# Side-chain choices in a minibinder for the THUMP domain of tRNA sulfurtransferase

The surface covered by this binder, on the THUMP domain of Escherichia coli tRNA sulfurtransferase, consists mainly of a helix and the long loop that follows it. The helix presents arginine and tyrosine side chains beside a flat patch of glycines, while the loop mixes charged and hydrophobic side chains with exposed backbone groups.

Target sequence: LAIRDALTRIPGIHHILEVEDVPFTDMHDIFEKALVQYRDQLEGKTFCVRVKRRGKHDFSSIDVERYVGGGLNQHIESARVKLTNPDVTVHLEVEDDRLLLIKGR

Starting minibinder, 93 residues: MSKQEETKKDIKEDIEKLLKDEPELKEMALKLLERIFKKFPNDYKIAGLFMPVFLTAKSIEEMFKDSKKTAEMHFGKGSEKFKKLDKVLKELQ

Here is the predicted structure of the unmutated complex.
Amino acid sequence: LAIRDALTRIPGIHHILEVEDVPFTDMHDIFEKALVQYRDQLEGKTFCVRVKRRGKHDFSSIDVERYVGGGLNQHIESARVKLTNPDVTVHLEVEDDRLLLIKGR
Amino acid sequence: MSKQEETKKDIKEDIEKLLKDEPELKEMALKLLERIFKKFPNDYKIAGLFMPVFLTAKSIEEMFKDSKKTAEMHFGKGSEKFKKLDKVLKELQ
């Protein structure tokens, strides 16, 4: 309760103040939504994908990280995957049938 | 340095750092990396597709199975890229 109030007061100071919550159907849909969200940010950058997952799914966090990381690598010509010290970390949170996309991180 | 050499360097650094305590997995990941770059000399990004699998697999068997799955999912079973990758995997397995 108190944490939620503190996080909503000053945009840009907290790690997850700007987020987008969208539905998804499967891992491919997660990838497609991540591609739309991160294409411009990843141009010319190295990146990795880190997934937090809550709820019951046919896939693990690592499955999503592998699928989305590979897909972004293939569809963003100037981006490339790097797991140590990447320029950008793509944070995805998957809860039940919802995907949380964290902007600006 | 070329895009391919930069990518290869980045992947090697990740393999060496993250698999330092798993020499069998490290050795196989490095072999796979070298063969993929030789098979696809004009596609600097293709080995990067497999980096998440190479660096998180718990066994040699998982590494090969999930690399094949990754190739199937991204290229399709009938594609020339998949056929070339499957050949690399079979030659090293």

Nothing here was measured experimentally; all structures and effects on binding were predicted by computation.

In the starting model, binder helix 1 lay along the target loop from Arg80 to Thr84, helix 4 faced the target helix from Arg66 to Gln74, and helix 3 reached both regions. Each variant was compared with its parent sequence, the best design up to that point.

## 1. L55Y

The L55Y mutation left predicted affinity essentially unchanged. Leu55, in binder helix 3, rested against target Leu83, and tyrosine did the same. An aromatic ring can cover a leucine much as an aliphatic side chain does, and its extra size apparently added nothing. Leu55 was retained.

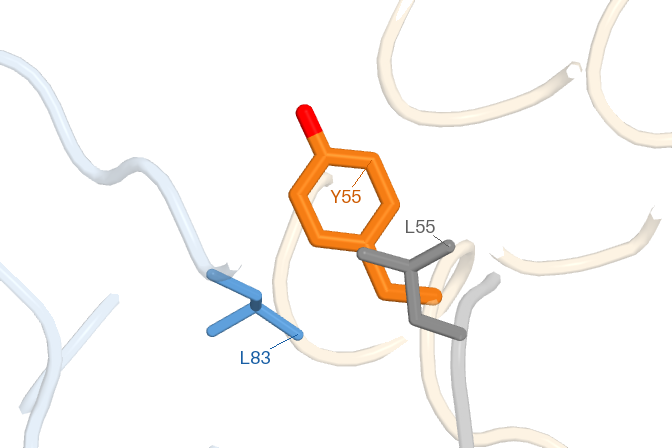
L55Y beside target Leu83, with the old side chain in gray, the new one in orange and the target residue in blue. Each close-up shows one of several predicted models, with close polar atoms joined by dashes; a bond that most other predictions lack is treated as absent in the text.

## 2. E6D/K45V

Predicted affinity was far lower for E6D/K45V. In the parent sequence, Glu6 of helix 1 formed a salt bridge with target Arg80, and Lys45 of helix 3 hydrogen-bonded to the target backbone at Asn73, Ile76, Glu77 and Ala79.

The variant could not be placed reliably on the target, so its contacts were unknown. Valine lacks the reach and the amino group that suit lysine to a cluster of backbone carbonyls, and aspartate is shorter than glutamate. Either change could have contributed, and neither was kept.

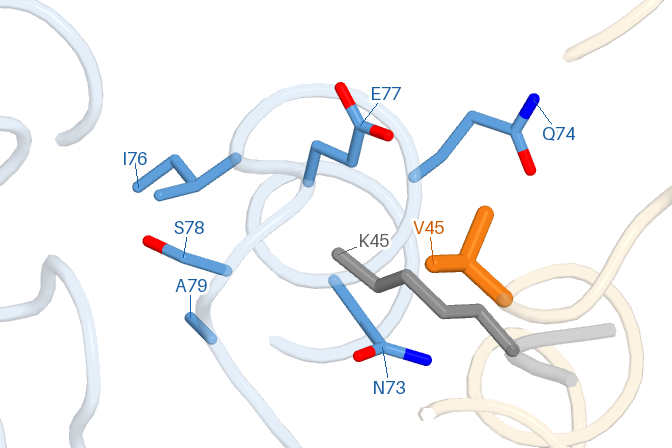
K45V with target Asn73, Gln74 and the stretch from Ile76 to Ala79.

## 3. T70Q

The T70Q variant had far higher predicted affinity. Thr70, in binder helix 4, had made no consistent contact with the target. Glutamine lay against target Arg66 and hydrogen-bonded to its backbone. Its longer side chain probably spanned a gap that threonine could not, bringing a neutral amide to a positively charged part of the surface. This variant became the parent sequence.

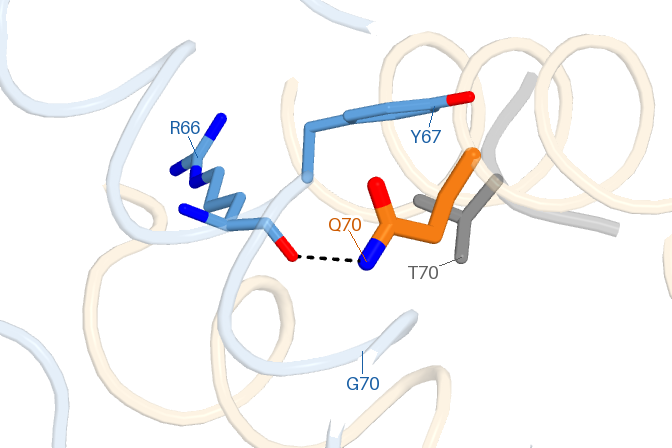
T70Q with target Arg66, Tyr67 and Gly70.

## 4. D14Q/V53W

With D14Q/V53W, predicted affinity was much lower. Asp14, in binder helix 1, had hydrogen-bonded to the backbone of target Leu83 and Thr84 and to the Thr84 side chain. Glutamine kept the bond to Leu83 but lost those to Thr84. In helix 3, Trp53 contacted target Arg66 as valine had.

Elsewhere, binder Lys17 and Leu49 lost their packing against target Thr84 and Gln74, respectively, and the backbone of binder Lys45 no longer bonded to target Asn73, although binder Phe75 gained contact with Gln74. A poorer fit at the loop or the bulk of tryptophan may have shifted the interface. Both mutations were discarded.

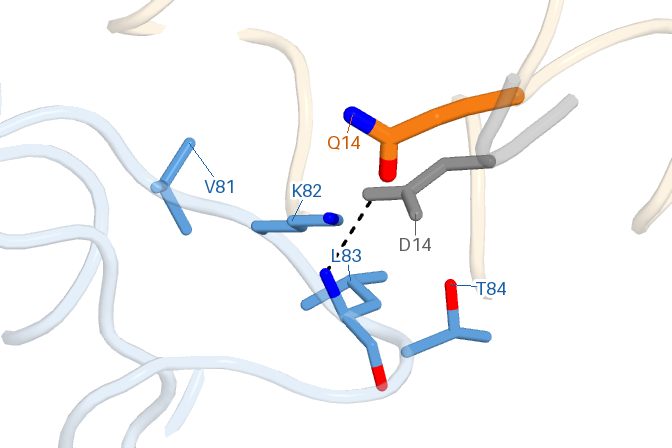
D14Q with target Val81, Lys82, Leu83 and Thr84.

## 5. Q70K

Q70K gave far lower predicted affinity. Lysine at this helix 4 position still hydrogen-bonded to the backbone of target Arg66 but no longer packed against that residue. It also placed a positive charge near the arginine, a plausible source of repulsion. Taken with the threonine comparison, this suggested that the site needed a side chain both long and uncharged. Gln70 stayed.

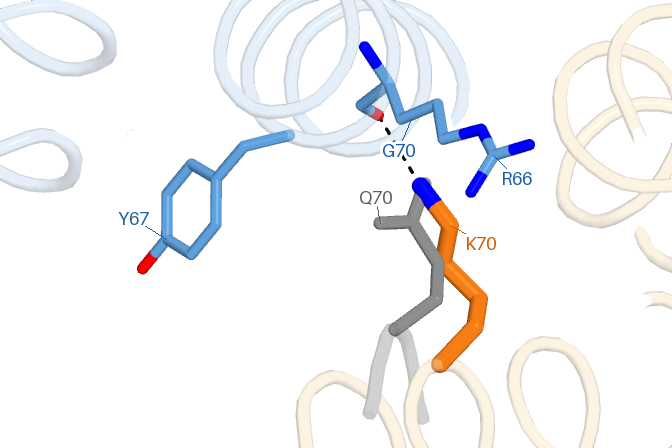
Q70K with target Arg66, Tyr67 and Gly70.

## 6. D14Y/T56F

The D14Y/T56F variant was much lower in predicted affinity than the parent sequence. Its model gave no dependable binding arrangement, leaving only the old contacts to reason from. Tyrosine replaced the compact carboxylate that bonded to target Leu83 and Thr84, while phenylalanine removed the hydroxyl through which Thr56, in binder helix 3, could hydrogen-bond to target Arg66. A large ring may have been disruptive at either polar site, and the pair was dropped.

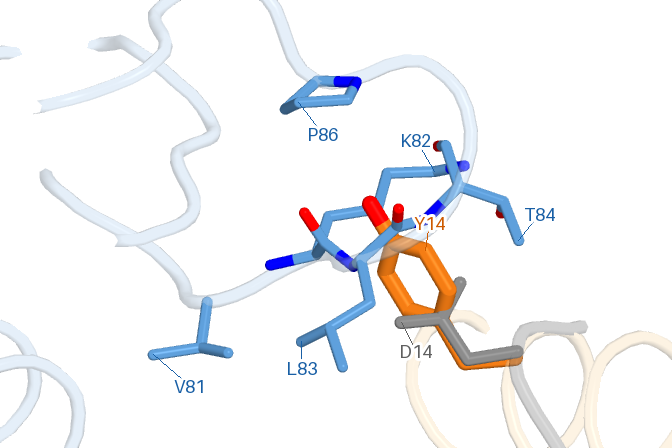
D14Y, with the variant superimposed on the earlier design's pose, near target Val81 to Thr84 and Pro86.

## 7. K69M

Predicted affinity stayed about the same with K69M. Lys69, in binder helix 4, only grazed target Asp63, and methionine made no lasting contact. The neighboring binder residue Gln70 also lost its hydrogen bond to the target Arg66 backbone, which suggested that this bond alone did not account for the benefit of glutamine. The mutation was not carried forward.

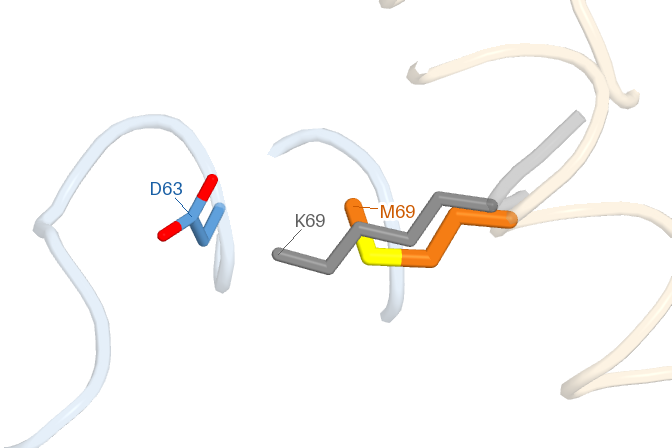
K69M with target Asp63.

## 8. D14H/Y44R

Combining D14H/Y44R made predicted affinity far lower. Binder His14 touched and hydrogen-bonded to target Thr84 but lacked aspartate's bonds to the loop backbone. In the binder loop preceding helix 3, Arg44 formed a salt bridge with target Glu77 in place of tyrosine's hydrogen bonds. Binder Lys17 and Pro52 also lost contact with target Thr84 and Val81, respectively.

Neither mutation was kept. Glutamine, tyrosine and histidine at position 14 had all accompanied large losses, consistent with a small carboxylate being well suited to the loop's backbone NH groups. Each came with a second mutation, however, so the effect was not isolated.

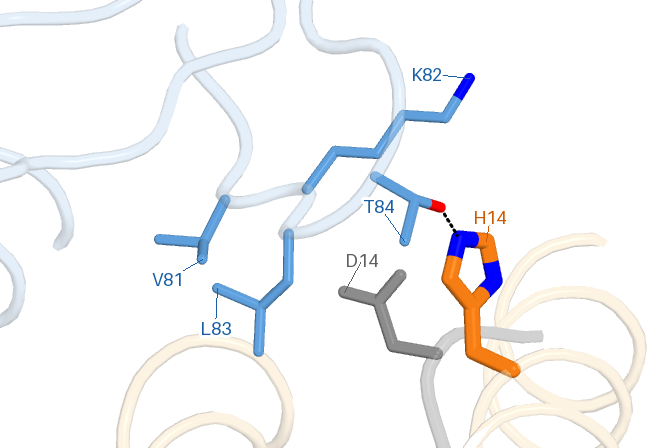
D14H with the target loop from Val81 to Thr84.

## 9. T7A/F75L

Predicted affinity was higher for T7A/F75L. Ala7, in binder helix 1, sat against target Arg80 as threonine had, and Leu75 in helix 4, like phenylalanine in the parent sequence, only brushed target Gln74.

The contact changes lay elsewhere. Binder Tyr44 and Asp66 gained packing against target Arg80 and Arg66, respectively, while binder Pro52 lost contact with target Val81 and binder Glu62 lost its salt bridge to Arg66. Smaller side chains may have let the helices settle differently, but the contacts neither explained the gain clearly nor assigned it to one mutation. Both entered the parent sequence.

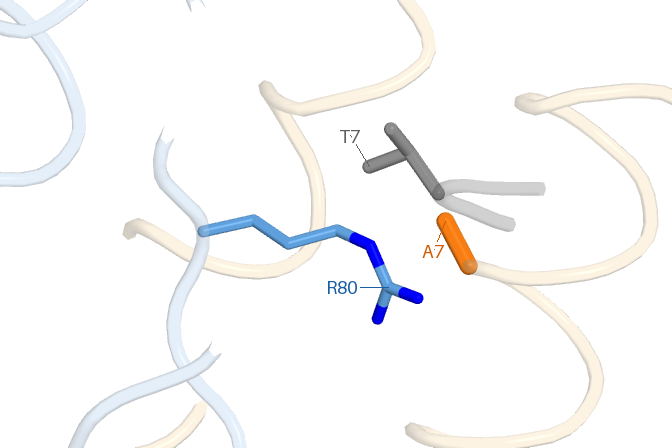
T7A with target Arg80.

## 10. E13D

E13D made no appreciable difference to predicted affinity. Neither glutamate nor aspartate at this position in binder helix 1 engaged the target consistently, so shortening the side chain while preserving its charge presumably had little to disturb. Glu13 was retained.

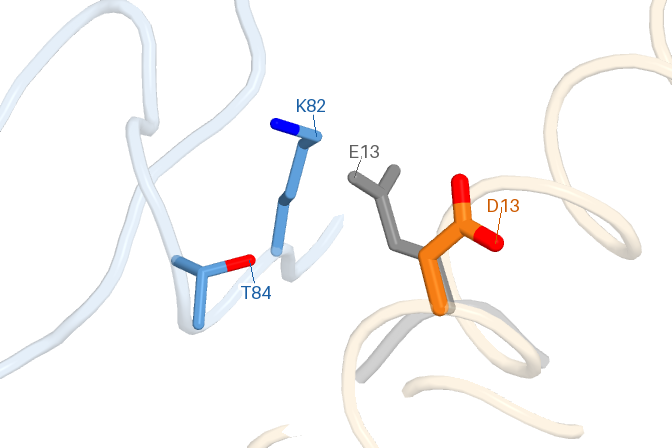
E13D with target Lys82 and Thr84.

## 11. M73L

The M73L variant roughly matched the parent sequence in predicted affinity. Methionine and leucine, in binder helix 4, each lay against target Tyr67. Both offer a medium-sized hydrophobic surface to an aromatic ring, and the site appeared indifferent to their difference in shape. Met73 remained.

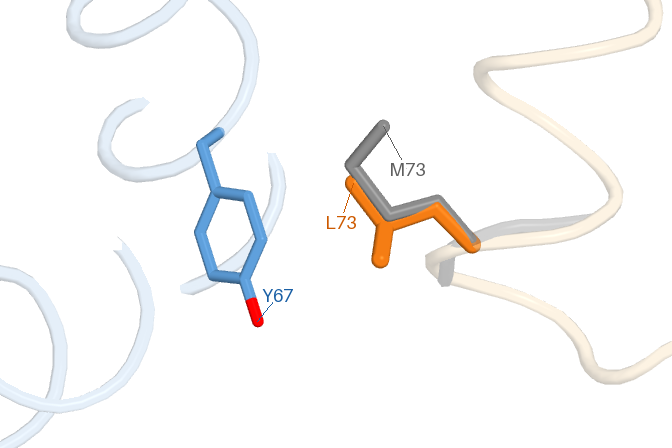
M73L with target Tyr67.

## 12. I11H

With I11H, predicted affinity was higher. Ile11, in binder helix 1, had no stable target contact, and histidine made only a glancing one with Val81. Binder Pro52 regained its packing against target Val81, and binder Glu62 recovered its salt bridge with target Arg66. Meanwhile, binder Lys45 lost packing against target Asn73 and its bond to the Glu77 backbone, and binder Asp66 lost packing against Arg66.

So light a direct contact seemed insufficient to explain the result, and histidine may instead have adjusted how the binder sat on the loop. The variant became the parent sequence.

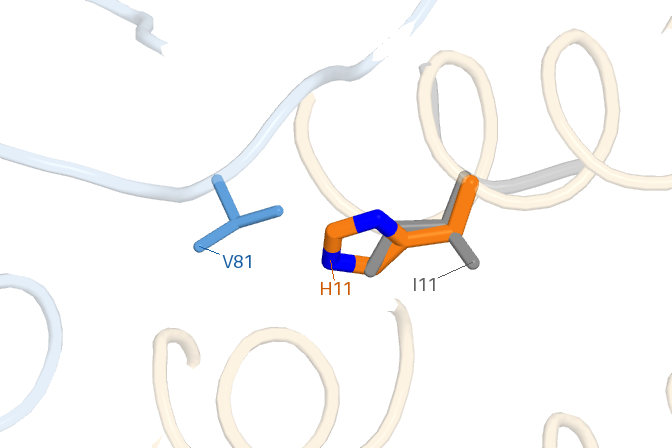
I11H with target Val81.

## 13. H74N

H74N resulted in lower predicted affinity. His74, in binder helix 4, had covered target Tyr67 and Gly70 and hydrogen-bonded to the Tyr67 backbone. Asparagine exchanged these contacts for hydrogen bonds with target Gln74. Binder Ala7 and Leu49 also lost contact with target Arg80 and Gln74, respectively, although binder Lys45 again packed against target Asn73.

Because glycine has no side chain, a flat ring can lie close against the helix there. The new polar contacts probably failed to compensate for losing that fit, and His74 was kept.

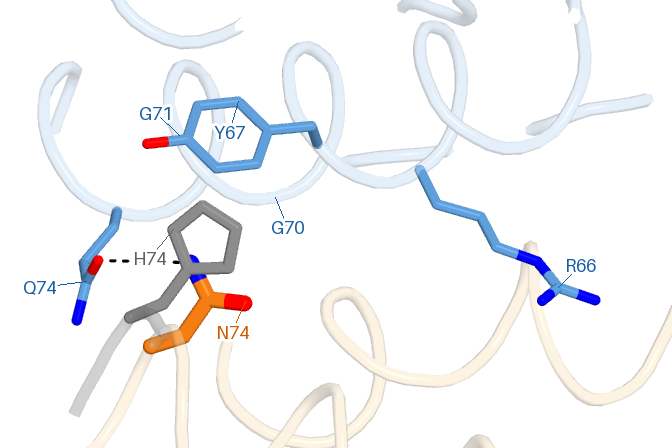
H74N with target Arg66, Tyr67, Gly70, Gly71 and Gln74.

## 14. I15A

Predicted affinity was little changed by I15A. Neither side chain at this position in binder helix 1 made a persistent contact with the target. Trimming an isoleucine can cost folding stability, a separate question that this result did not settle. Ile15 was retained.

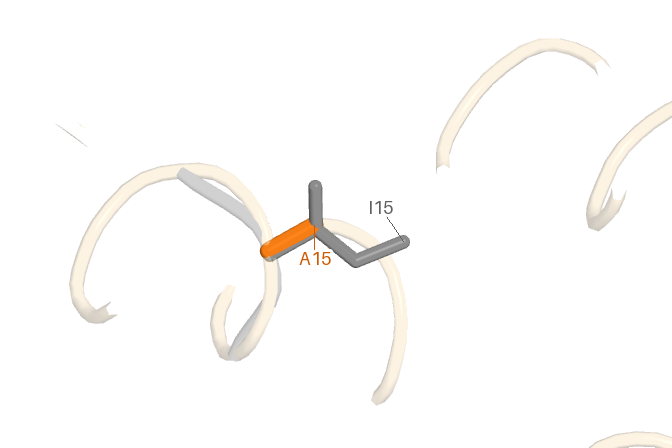
I15A, with no target residue near enough to be shown.

## 15. K17H/E62Y

The K17H/E62Y pair left predicted affinity about where it was. His17, in binder helix 1, preserved lysine's contact with target Thr84, although the adjacent Leu18 lost its own. In helix 4, Tyr62 gave up glutamate's salt bridge to target Arg66, while binder Asp66 gained packing against that arginine. The Glu62 bridge thus appeared dispensable in this combination, perhaps because Asp66 supplied another negative charge nearby. Neither mutation was adopted.

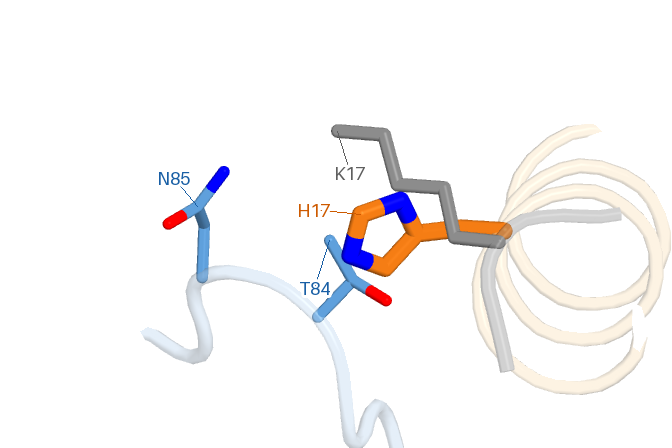
K17H with target Thr84 and Asn85.

## 16. E22N

For E22N, predicted affinity was effectively the same. Position 22 lay in a binder loop, where neither glutamate nor asparagine maintained contact with the target, so the lost charge was probably too remote to matter. Glu22 stayed.

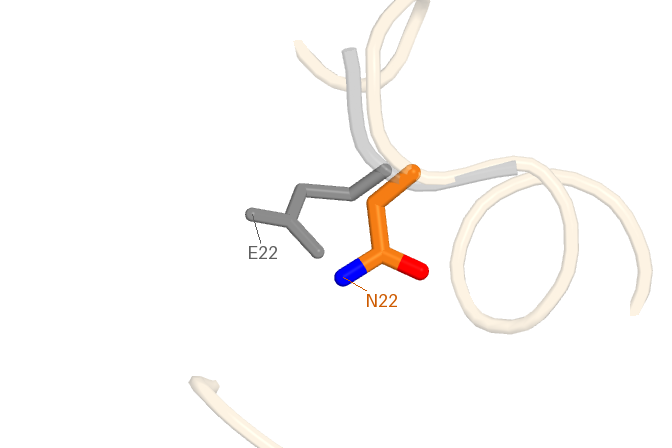
E22N, with no target residue close enough to appear.

## The final design

The best design carried T7A/I11H/T70Q/F75L. Its predicted affinity was far higher than that of the starting sequence, and its interface was modelled with confidence.

Final sequence: MSKQEEAKKDHKEDIEKLLKDEPELKEMALKLLERIFKKFPNDYKIAGLFMPVFLTAKSIEEMFKDSKKQAEMHLGKGSEKFKKLDKVLKELQ

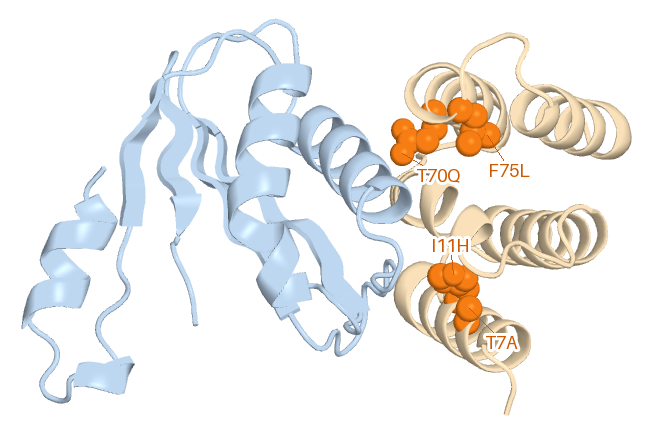
The whole final complex, with the target in pale blue, the binder in pale orange and the side chains that differ from the start as orange spheres.

## What the target wants from a binder

Along the target helix, the predictions favored a long, neutral amide at binder position 70, beside Arg66, and a histidine at position 74, over Tyr67 and Gly70. Both preferences were supported by single mutations. In the final model, target Arg66 also met the hydroxyl of binder Thr56, the carboxylates of Glu62 and Asp66, and the nonpolar surfaces of Pro52 and Val53.

Along the target loop, the favored designs kept Asp14 and Lys45 for hydrogen bonds to the backbone, although the evidence for both came from paired mutations. Binder Asp10 supplied a negative partner for target Arg80. Histidine was preferred to isoleucine at binder position 11, and Ala7 and Leu75 were favored as a pair, possibly for indirect reasons. Hydrophobic contacts were more tolerant: leucine or tyrosine served at position 55 against target Leu83, and methionine or leucine at position 73 against target Tyr67.

The predictions argued against lysine or a short threonine at binder position 70, asparagine at 74, and combinations that replaced Asp14 or Lys45, including those that put large aromatic rings at 53 or 56. Changes at positions 13, 15, 22 and 69, where the new side chains did not engage the target, offered no predicted gain.